# Side-chain replacements in an antibody Fv against ribonuclease VapC

Target, ribonuclease VapC: MVILDTNVLSELMRPVPEQVVAAWADSQPRRSLYTATIVQAEILAGVATLPKGQRRQLLEQRVRAIFDEVLSDRVLPISEGAAKCYAQIYAVRRDLGRPISMPDGFIAAVAMEHGATIATRDTGGFEGLGLQLINPWRA

Starting Fv, with each chain numbered sequentially: VH: QVQLVQSGAEVKKPGSSVKVSCKASGYTGTFAPISWVRQAPGQGLEWIGGIVPLAGTANYNAKFQGRVTITVDKSTTTAYMELSSLRSEDTAVYFCARPYFDESGVFKFVWGQGTTVTVSS VL: DIQMTQSPSSLSASVGDRVTITCKASQSVSIYLAWYQQKPGKAPKFLIYAADILASGVPDRFSGSGSGTDFTLTISSLQPEDFATYFCQQSFSDVYTFGQGTKLEIK

The predicted pose of the binder on its target:
């Protein structure tokens, strides 16, 4: 189980994504690719703030393809279990002097709850939590 | 494991069109681009354009914009490159190429065998 | 489109020499630069990606460095099989581009 961070999904939605990131995503078993509802919210909010036009329409098409086809039924919610993991994550990162944002904290919480790897460009944003991390740009 | 097999050599007259096929085997990608690259005799590599199957639209080098169409047929895992209004300077070997990770998790780049297109009167 | 300019266009060297080839982008491509080796009559061979990551099966005498606009391929001790043409390619933009190539010949 690999949870795709917002920066990974945003890269895959580009007209032509980075070769190594795209190939990495294609190399993963489709059923192992997940994301979290907080990531979906960030992506949908980003689209909703774009001016109307062709760029927005093309991005909306790619967003639908990812969430309705590629990640169908694999967008994980923030559960009560994730909320408990979040509290632990918040405290650990604060004690390290490296506070985590609420969105990243919930991505980490969902990953911790499910024993999942996080795919992200910013592995430093998730360090110190005992999570498995992969950076597809350096894969 | 992943192989790209291209259509055969073509001899064309100026002003005509050519359509080269590139069939992928062993790999069905959603995100990785399928690129078309050409090399004129004694010259360097020139990226023509590429298509990402998820996006369904192609991006082209500005030099070829208006003369090239790149498509993909997902059901046959075959990409096509069509170049129109051919000129003698379009004489080249045309390659398709694709990045992939092999079964051992190693990042690689696979090239088709190349398709020689000769434009002569 | 981002232009990629290689230097030199060609060079002659002997077995055992240290060789350096440069690639300059017309604007930043961050680290999204690859190097390819091509021998006559063959398809290009992938050497380096992400500016400095050596592709599998490529000898460790090859190395890459740089970021932004300026990149370098180095061969620390030239071997007979290294005489070829070398290309850089950026993958930062939606339109990939190659450098014009550097032909490395035996002296």
């Amino acid at each position: 189980m690999v949870i795709l961070d917002t920066n990974v999904l945003s890269e895959l939605m580009r007209p032509v994504p980075e070769q190594v990131v795209a190939a990495w995503a294609d190399s993963q078993p489709r059923r192992s690719l997940y994301t979290a509802t907080i990531v979906q919210a960030e992506i949908l909010a980003g689209v909703a703030t774009l001016p109307k036009g062709q760029r927005r329409q093309l991005l909306e098409q790619r967003v639908r393809a990812i969430f309705d086809e590629v990640l169908s039924d694999r967008v994980l919610p923030i559960s009560e279990g994730a909320a408990k993991c979040y509290a632990q994550i918040y405290a650990v990162r604060r004690d390290l002097g490296r506070p985590i944002s609420m969105p990243d904290g919930f991505i980490a919480a969902v990953a911790m709850e499910h024993g999942a790897t996080i795919a992200t460009r910013d592995t430093g944003g998730f360090e110190g939590l005992g999570l498995q991390l992969i950076n597809p740009w350096r894969a | 494991q992943v192989q790209l097999v291209q259509s055969g050599a073509e001899v064309k007259k100026p002003g005509s069109s050519v359509k080269v096929s590139c069939k992928a085997s062993g790999y069905t990608g959603t995100f990785a681009p399928i690129s078309w690259v050409r090399q004129a005799p004694g010259q360097g590599l020139e990226w023509i354009g590429g298509i990402v199957p998820l996006a369904g639209t192609a991006n082209y080098n500005a030099k070829f914009q208006g003369r090239v169409t790149i498509t993909v047929d997902k059901s046959t895992t075959t990409a096509y490159m069509e170049l129109s209004s051919l000129r003698s300077e379009d004489t080249a070997v045309y390659f398709c190429a694709r990045p992939y990770f092999d079964e051992s998790g190693v990042f690689k780049f696979v090239w088709g065998q190349g398709t020689t297109v000769t434009v002569s009167s | 489109d981002i232009q990629m300019t290689q230097s030199p266009s060609s060079l002659s060297a002997s077995v055992g020499d240290r060789v350096t080839i440069t690639c300059k982008a017309s604007q930043s491509v961050s680290i999204y630069l690859a190097w390819y080796q091509q021998k006559p009559g063959k398809a290009p061979k992938f050497l380096i990606y992400a500016a400095d990551i050596l592709a599998s099966g490529v000898p460790d005498r090859f190395s890459g460095s740089g970021s932004g606009t300026d990149f370098t391929l180095t061969i620390s001790s030239l071997q007979p099989e290294d005489f070829a043409t070398y290309f850089c390619q950026q993958s930062f933009s939606d339109v990939y581009t190659f450098g014009q190539g550097t032909k490395l010949e035996i002296k």

All structures and binding outcomes described here are computed predictions, not measurements.

## 1. Heavy-chain Phe109Ile

The first mutant carries heavy-chain Phe109Ile, and the predicted outcome is better binding than the starting Fv. In CDR-H3, phenylalanine rests against target Gln19, whereas isoleucine only grazes it. Elsewhere, heavy-chain Ala55 gains contact with target Arg62, so the benefit may be indirect. This mutant becomes the baseline.

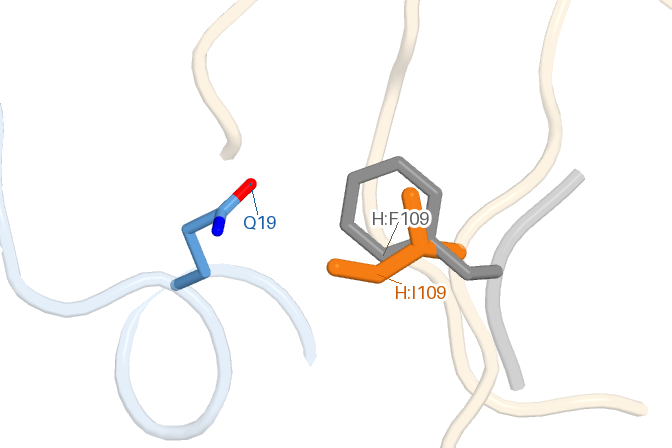
Heavy-chain Phe109Ile beside target Gln19, with the old side chain gray, the new one orange and the target blue. Dashes in these pictures mark polar contacts in a single prediction; the discussion ignores those that don't recur across predictions.

## 2. Heavy-chain Phe107Leu and Ile109Val

Engineered into the baseline, heavy-chain Phe107Leu and Ile109Val preserve predicted binding. In CDR-H3, Phe107 covers target Gln19, Val20 and Ala23, while the smaller leucine reaches only Val20. Position 109 stays marginal. The lost packing has no evident cost, but neither replacement is kept.

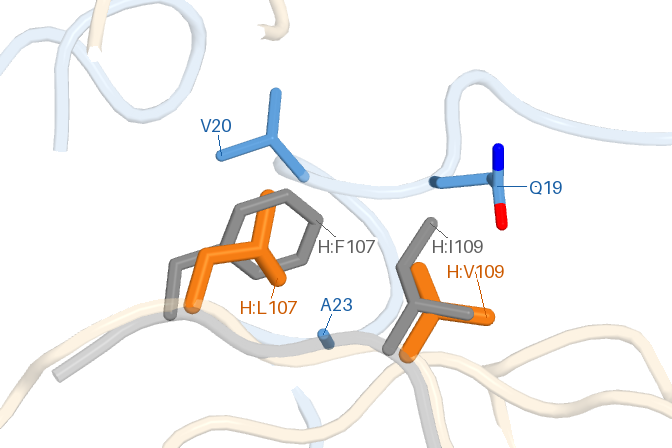
Heavy-chain Phe107Leu and Ile109Val with target Gln19, Val20 and Ala23.

## 3. Heavy-chain Ala55Tyr

With heavy-chain Ala55Tyr in place, the Fv is predicted to outperform the baseline. Alanine at this CDR-H2 position touches only target Arg62. Tyrosine lies against target Leu12, Met13, Arg62 and Ala65, hydrogen-bonds to the Leu12 backbone, and bonds through its own backbone to target Gln61. Covering this largely nonpolar patch probably outweighs the packing lost by heavy-chain Ala32 and Leu54. The replacement joins the baseline.

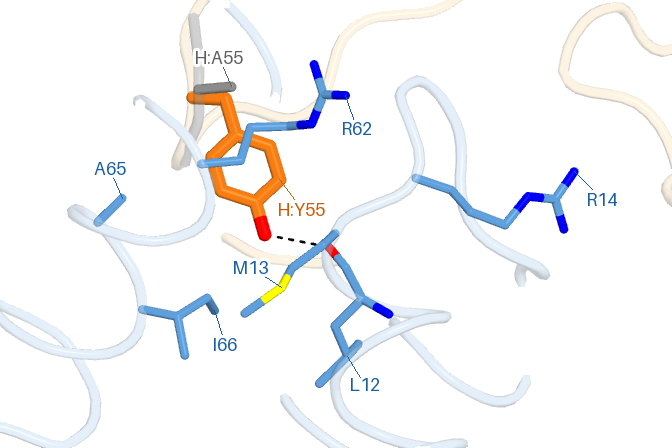
Heavy-chain Ala55Tyr among target Leu12, Met13, Arg62 and Ala65.

## 4. Heavy-chain Ala32Ser

Heavy-chain Ala32Ser is expected to leave the strength of the complex unchanged. This CDR-H1 residue already hydrogen-bonds to target Asp26 through its backbone, and serine adds a side-chain bond. That bond may only repay the cost of taking the hydroxyl out of water. Alanine stays.

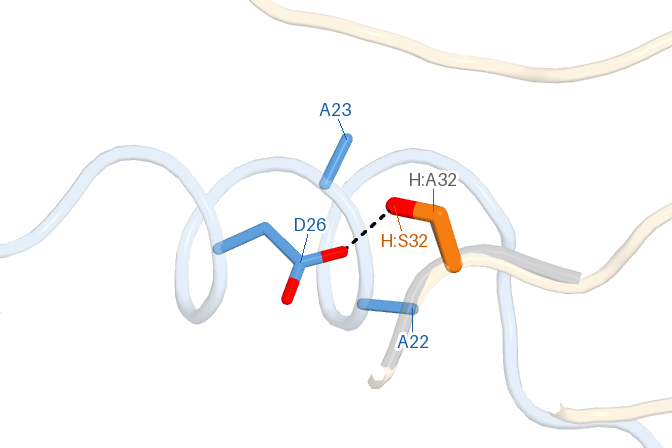
Heavy-chain Ala32Ser near target Ala22, Ala23 and Asp26.

## 5. Heavy-chain Tyr55Gly and light-chain Asp94Asn

The computed verdict on heavy-chain Tyr55Gly with light-chain Asp94Asn is greatly reduced binding. Glycine gives up all the tyrosine's contacts, and heavy-chain Trp47, Val52 and Leu54 also lose packing. In CDR-L3, neutral asparagine touches target Pro15 and Val16 but forfeits the aspartate's salt bridge to target Arg14. Either loss could matter, and this mutant cannot separate them. Both replacements are discarded.

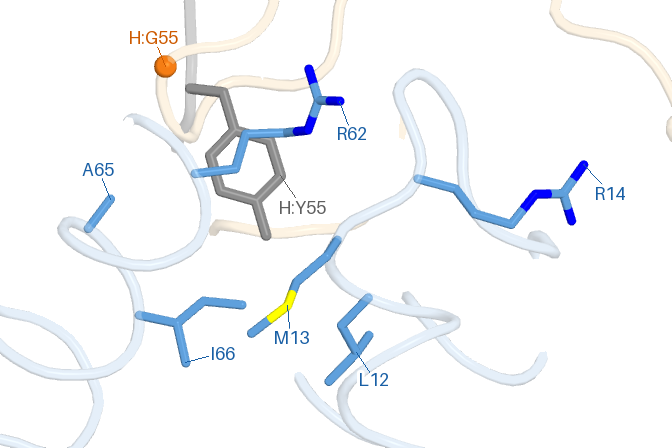
Heavy-chain Tyr55Gly with target Leu12, Met13, Arg62 and Ala65.

## 6. Heavy-chain Tyr27Asp and light-chain Tyr96Asp

Two replacements are made, heavy-chain Tyr27Asp and light-chain Tyr96Asp, and the predicted outcome is no appreciable change. Tyr27 in CDR-H1 hydrogen-bonds to target Asp26. Tyr96 in CDR-L3 touches target Val16 and Gln19 and bonds to the target Pro17 backbone. Neither aspartate holds a lasting contact, so the contacts do not explain the tolerance. The baseline keeps both tyrosines.

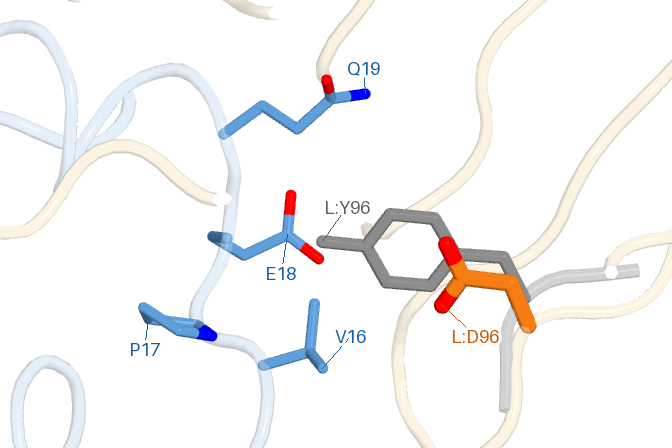
Light-chain Tyr96Asp beside target Val16, Pro17, Glu18 and Gln19.

## 7. Heavy-chain Tyr100Arg

Introduced into the baseline, heavy-chain Tyr100Arg maintains modelled binding. Both side chains merely brush target Ala23 from CDR-H3, which probably explains why exchanging a ring for a positive charge matters little. Tyrosine is retained.

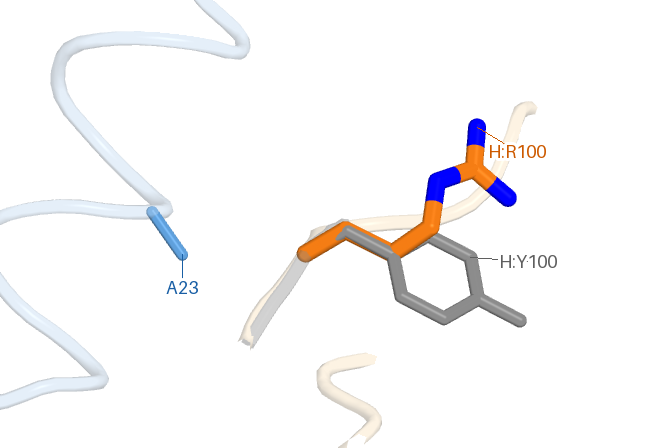
Heavy-chain Tyr100Arg near target Ala23.

## 8. Heavy-chain Tyr55Leu and Pro99Ala

With heavy-chain Tyr55Leu and Pro99Ala, the Fv roughly matches the baseline in predicted binding. Of the tyrosine's target contacts, leucine keeps only Arg62. In CDR-H3, alanine keeps the proline's contact with target Gln19 but loses Ala23. Heavy-chain Ala32 regains target Ala22, although this hardly accounts for so much lost contact being tolerated. Neither replacement is carried forward.

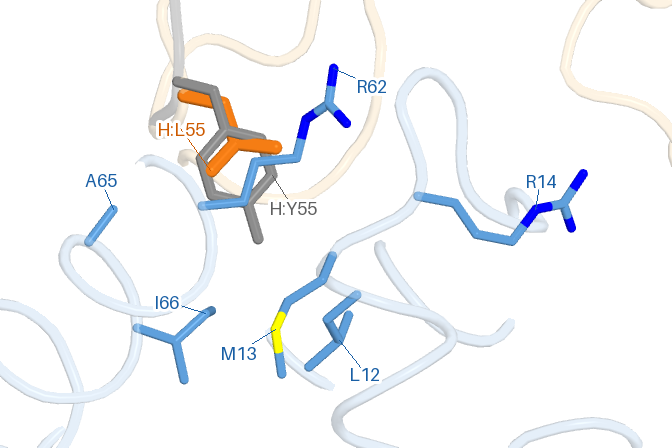
Heavy-chain Tyr55Leu among target Leu12, Met13, Arg62 and Ala65.

## 9. Heavy-chain Tyr55Phe

Heavy-chain Tyr55Phe is expected to leave the complex about as stable as before. The tyrosine's hydrogen bonds disappear, but the ring sits against target Met13, Arg62, Ala65 and Ile66, and heavy-chain Thr57 gains a hydrogen bond to Arg62. This suggests that nonpolar bulk matters more here than the hydroxyl. The baseline stands.

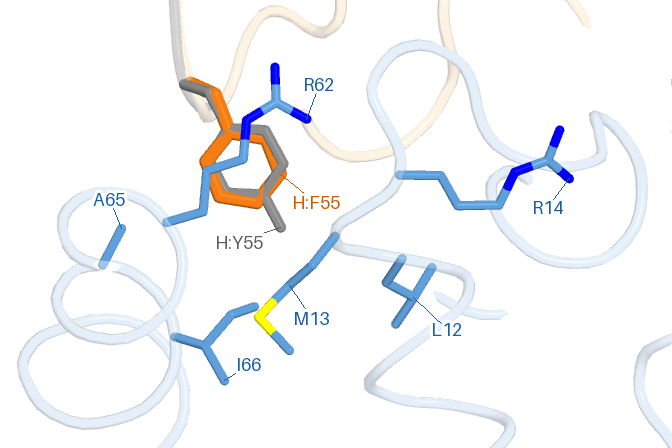
Heavy-chain Tyr55Phe with target Met13, Arg62, Ala65 and Ile66.

## 10. Heavy-chain Thr30Asp

The prediction for heavy-chain Thr30Asp is essentially unchanged binding. This CDR-H1 position keeps its backbone bond to target Asp26, while its hydrogen bond to target Arg30 becomes a salt bridge. The cost of desolvating a carboxylate may cancel the added attraction. Threonine stays.

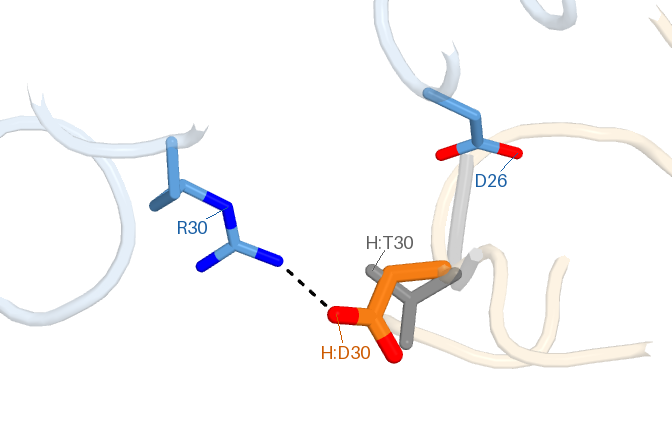
Heavy-chain Thr30Asp beside target Asp26 and Arg30.

## 11. Heavy-chain Phe107Trp

The replacement is heavy-chain Phe107Trp, and computed binding stays about the same. Tryptophan retains contact with target Gln19 and Val20 but loses Ala23. The larger ring apparently finds no useful extra surface on this helix, and phenylalanine is kept.

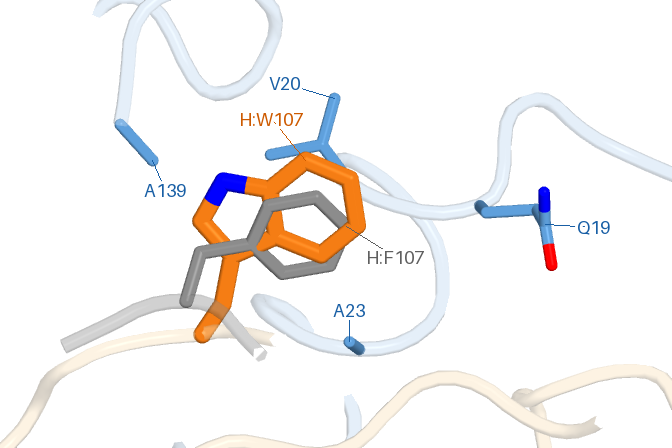
Heavy-chain Phe107Trp with target Gln19, Val20, Ala23 and Ala139.

## 12. Heavy-chain Leu54Asp

Engineered into the baseline, heavy-chain Leu54Asp loosens predicted binding. The CDR-H2 leucine leans on target Val70, whereas aspartate finds no stable partner, and neighbouring heavy-chain Tyr55 loses target Ala65. A carboxylate probably suits this nonpolar surface poorly, especially with target Glu69 nearby. Leucine remains.

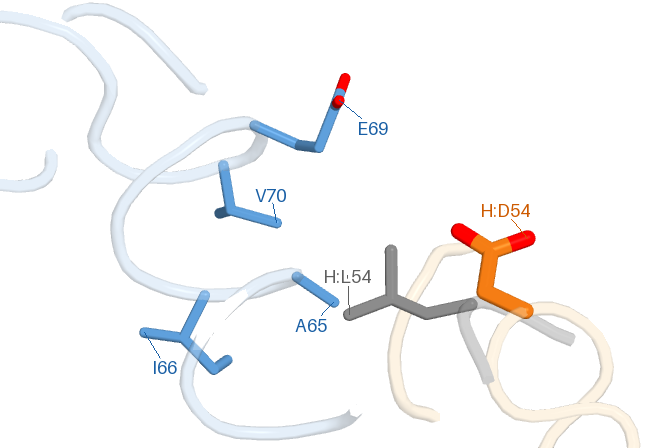
Heavy-chain Leu54Asp near target Ala65, Ile66, Glu69 and Val70.

## 13. Heavy-chain Gly50Arg

With heavy-chain Gly50Arg in place, the Fv is predicted to underperform the baseline. Glycine in CDR-H2 scarcely reaches target Val16. Arginine does reach it, but heavy-chain Pro33 and Trp47 lose their hold on that valine, and heavy-chain Val52 loses target Pro17. The long, charged side chain seems to crowd out existing packing, and it is not kept.

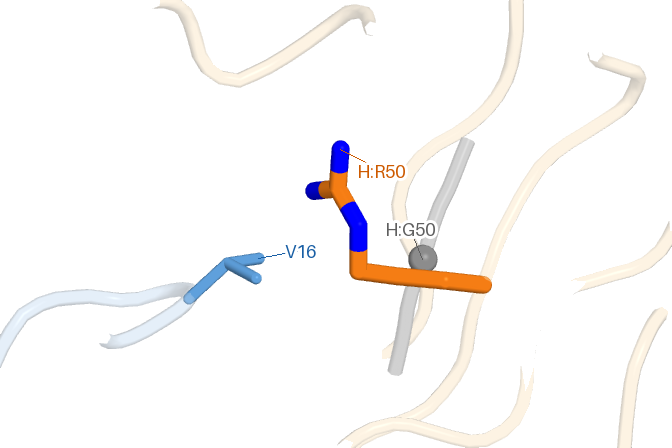
Heavy-chain Gly50Arg beside target Val16.

## 14. Heavy-chain Phe31Leu and light-chain Ile31Asp

Together, heavy-chain Phe31Leu and light-chain Ile31Asp are expected to strengthen the complex. In CDR-H1, leucine keeps contact with target Ala25 and Val70 and the backbone bond to Asp26, but gives up the ring's packing against Leu12, Ala22, Asp26 and Ile66.

In CDR-L1, isoleucine only skims target Arg138, whereas aspartate forms a salt bridge with target Arg121, which also gains a hydrogen bond from light-chain Ser30. This polar pairing is a plausible source of the gain, but neither replacement is tested alone. Both enter the baseline.

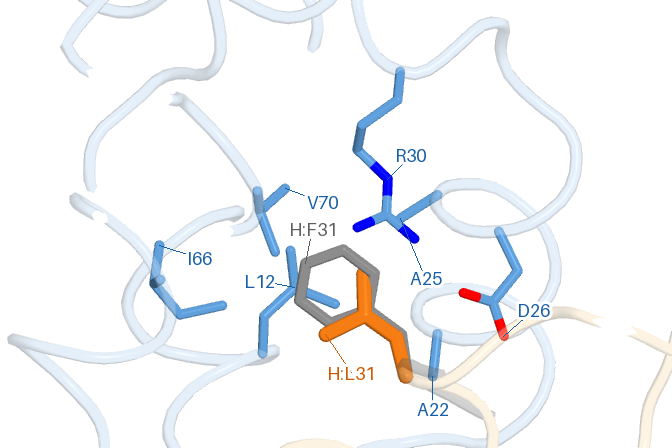
Heavy-chain Phe31Leu among target Leu12, Ala22, Ala25, Asp26, Ile66 and Val70.

## 15. Light-chain Ile53Val

The computed verdict on light-chain Ile53Val is much the same binding. Both side chains rest against target Arg138 from CDR-L2, so the extra carbon of isoleucine appears dispensable. The baseline is unchanged.

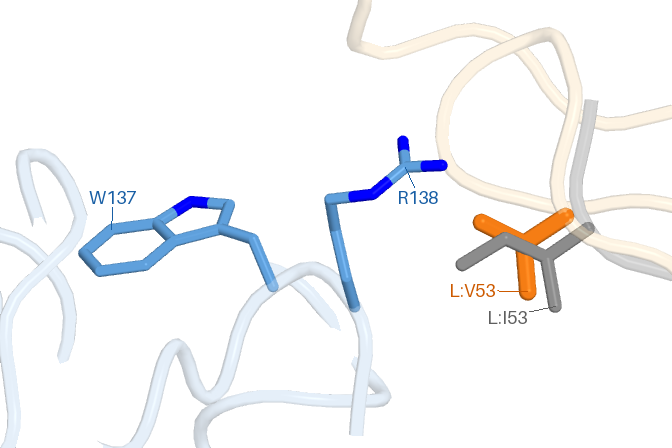
Light-chain Ile53Val near target Trp137 and Arg138.

## The best design

Mutant 14 is the best overall and is predicted to bind far better than the starting Fv. It carries heavy-chain Phe31Leu, Ala55Tyr and Phe109Ile, together with light-chain Ile31Asp.

Its sequence: VH: QVQLVQSGAEVKKPGSSVKVSCKASGYTGTLAPISWVRQAPGQGLEWIGGIVPLYGTANYNAKFQGRVTITVDKSTTTAYMELSSLRSEDTAVYFCARPYFDESGVFKIVWGQGTTVTVSS VL: DIQMTQSPSSLSASVGDRVTITCKASQSVSDYLAWYQQKPGKAPKFLIYAADILASGVPDRFSGSGSGTDFTLTISSLQPEDFATYFCQQSFSDVYTFGQGTKLEIK

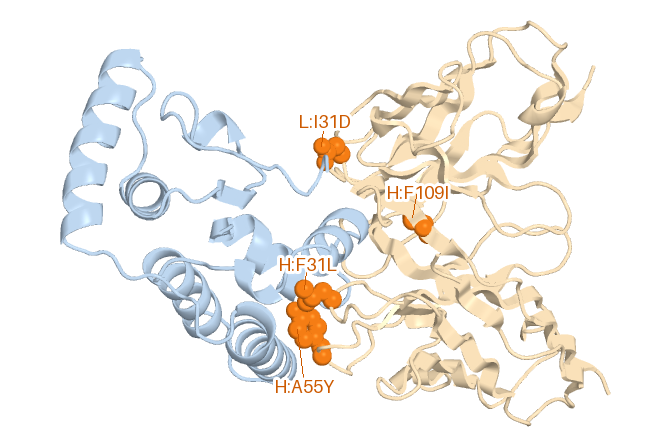
The final complex, with the target pale blue, the Fv pale orange and the side chains that differ from the start as orange spheres.

## What VapC wants from a binder

The predictions favor nonpolar bulk in CDR-H2, facing the target helix that carries Arg62, Ala65 and Val70. Heavy-chain position 54 prefers leucine to aspartate. Position 55 does well with tyrosine or phenylalanine and, at least alongside Pro99Ala, accepts leucine. In CDR-H3, heavy-chain Pro99, Phe101 and Phe107 cover the target helix around Val20 and Ala23, with some latitude in size at 99 and 107, while peripheral position 109 prefers isoleucine to phenylalanine.

Around this packing, the favored design meets target arginines with acids: light-chain Asp31 with Arg121, Asp52 with Arg138 and Asp94 with Arg14, although no mutant isolates any of these pairs. Light-chain Tyr32 adds packing and hydrogen bonds around target Arg121 and Trp137, and the CDR-H1 backbone holds target Asp26. Extra polar interactions from heavy-chain positions 30 and 32 bring no predicted gain.

The predictions argue against aspartate at heavy-chain 54, against arginine in place of heavy-chain Gly50 beside target Val16, and most strongly against removing the heavy-chain 55 side chain together with the charge of light-chain Asp94.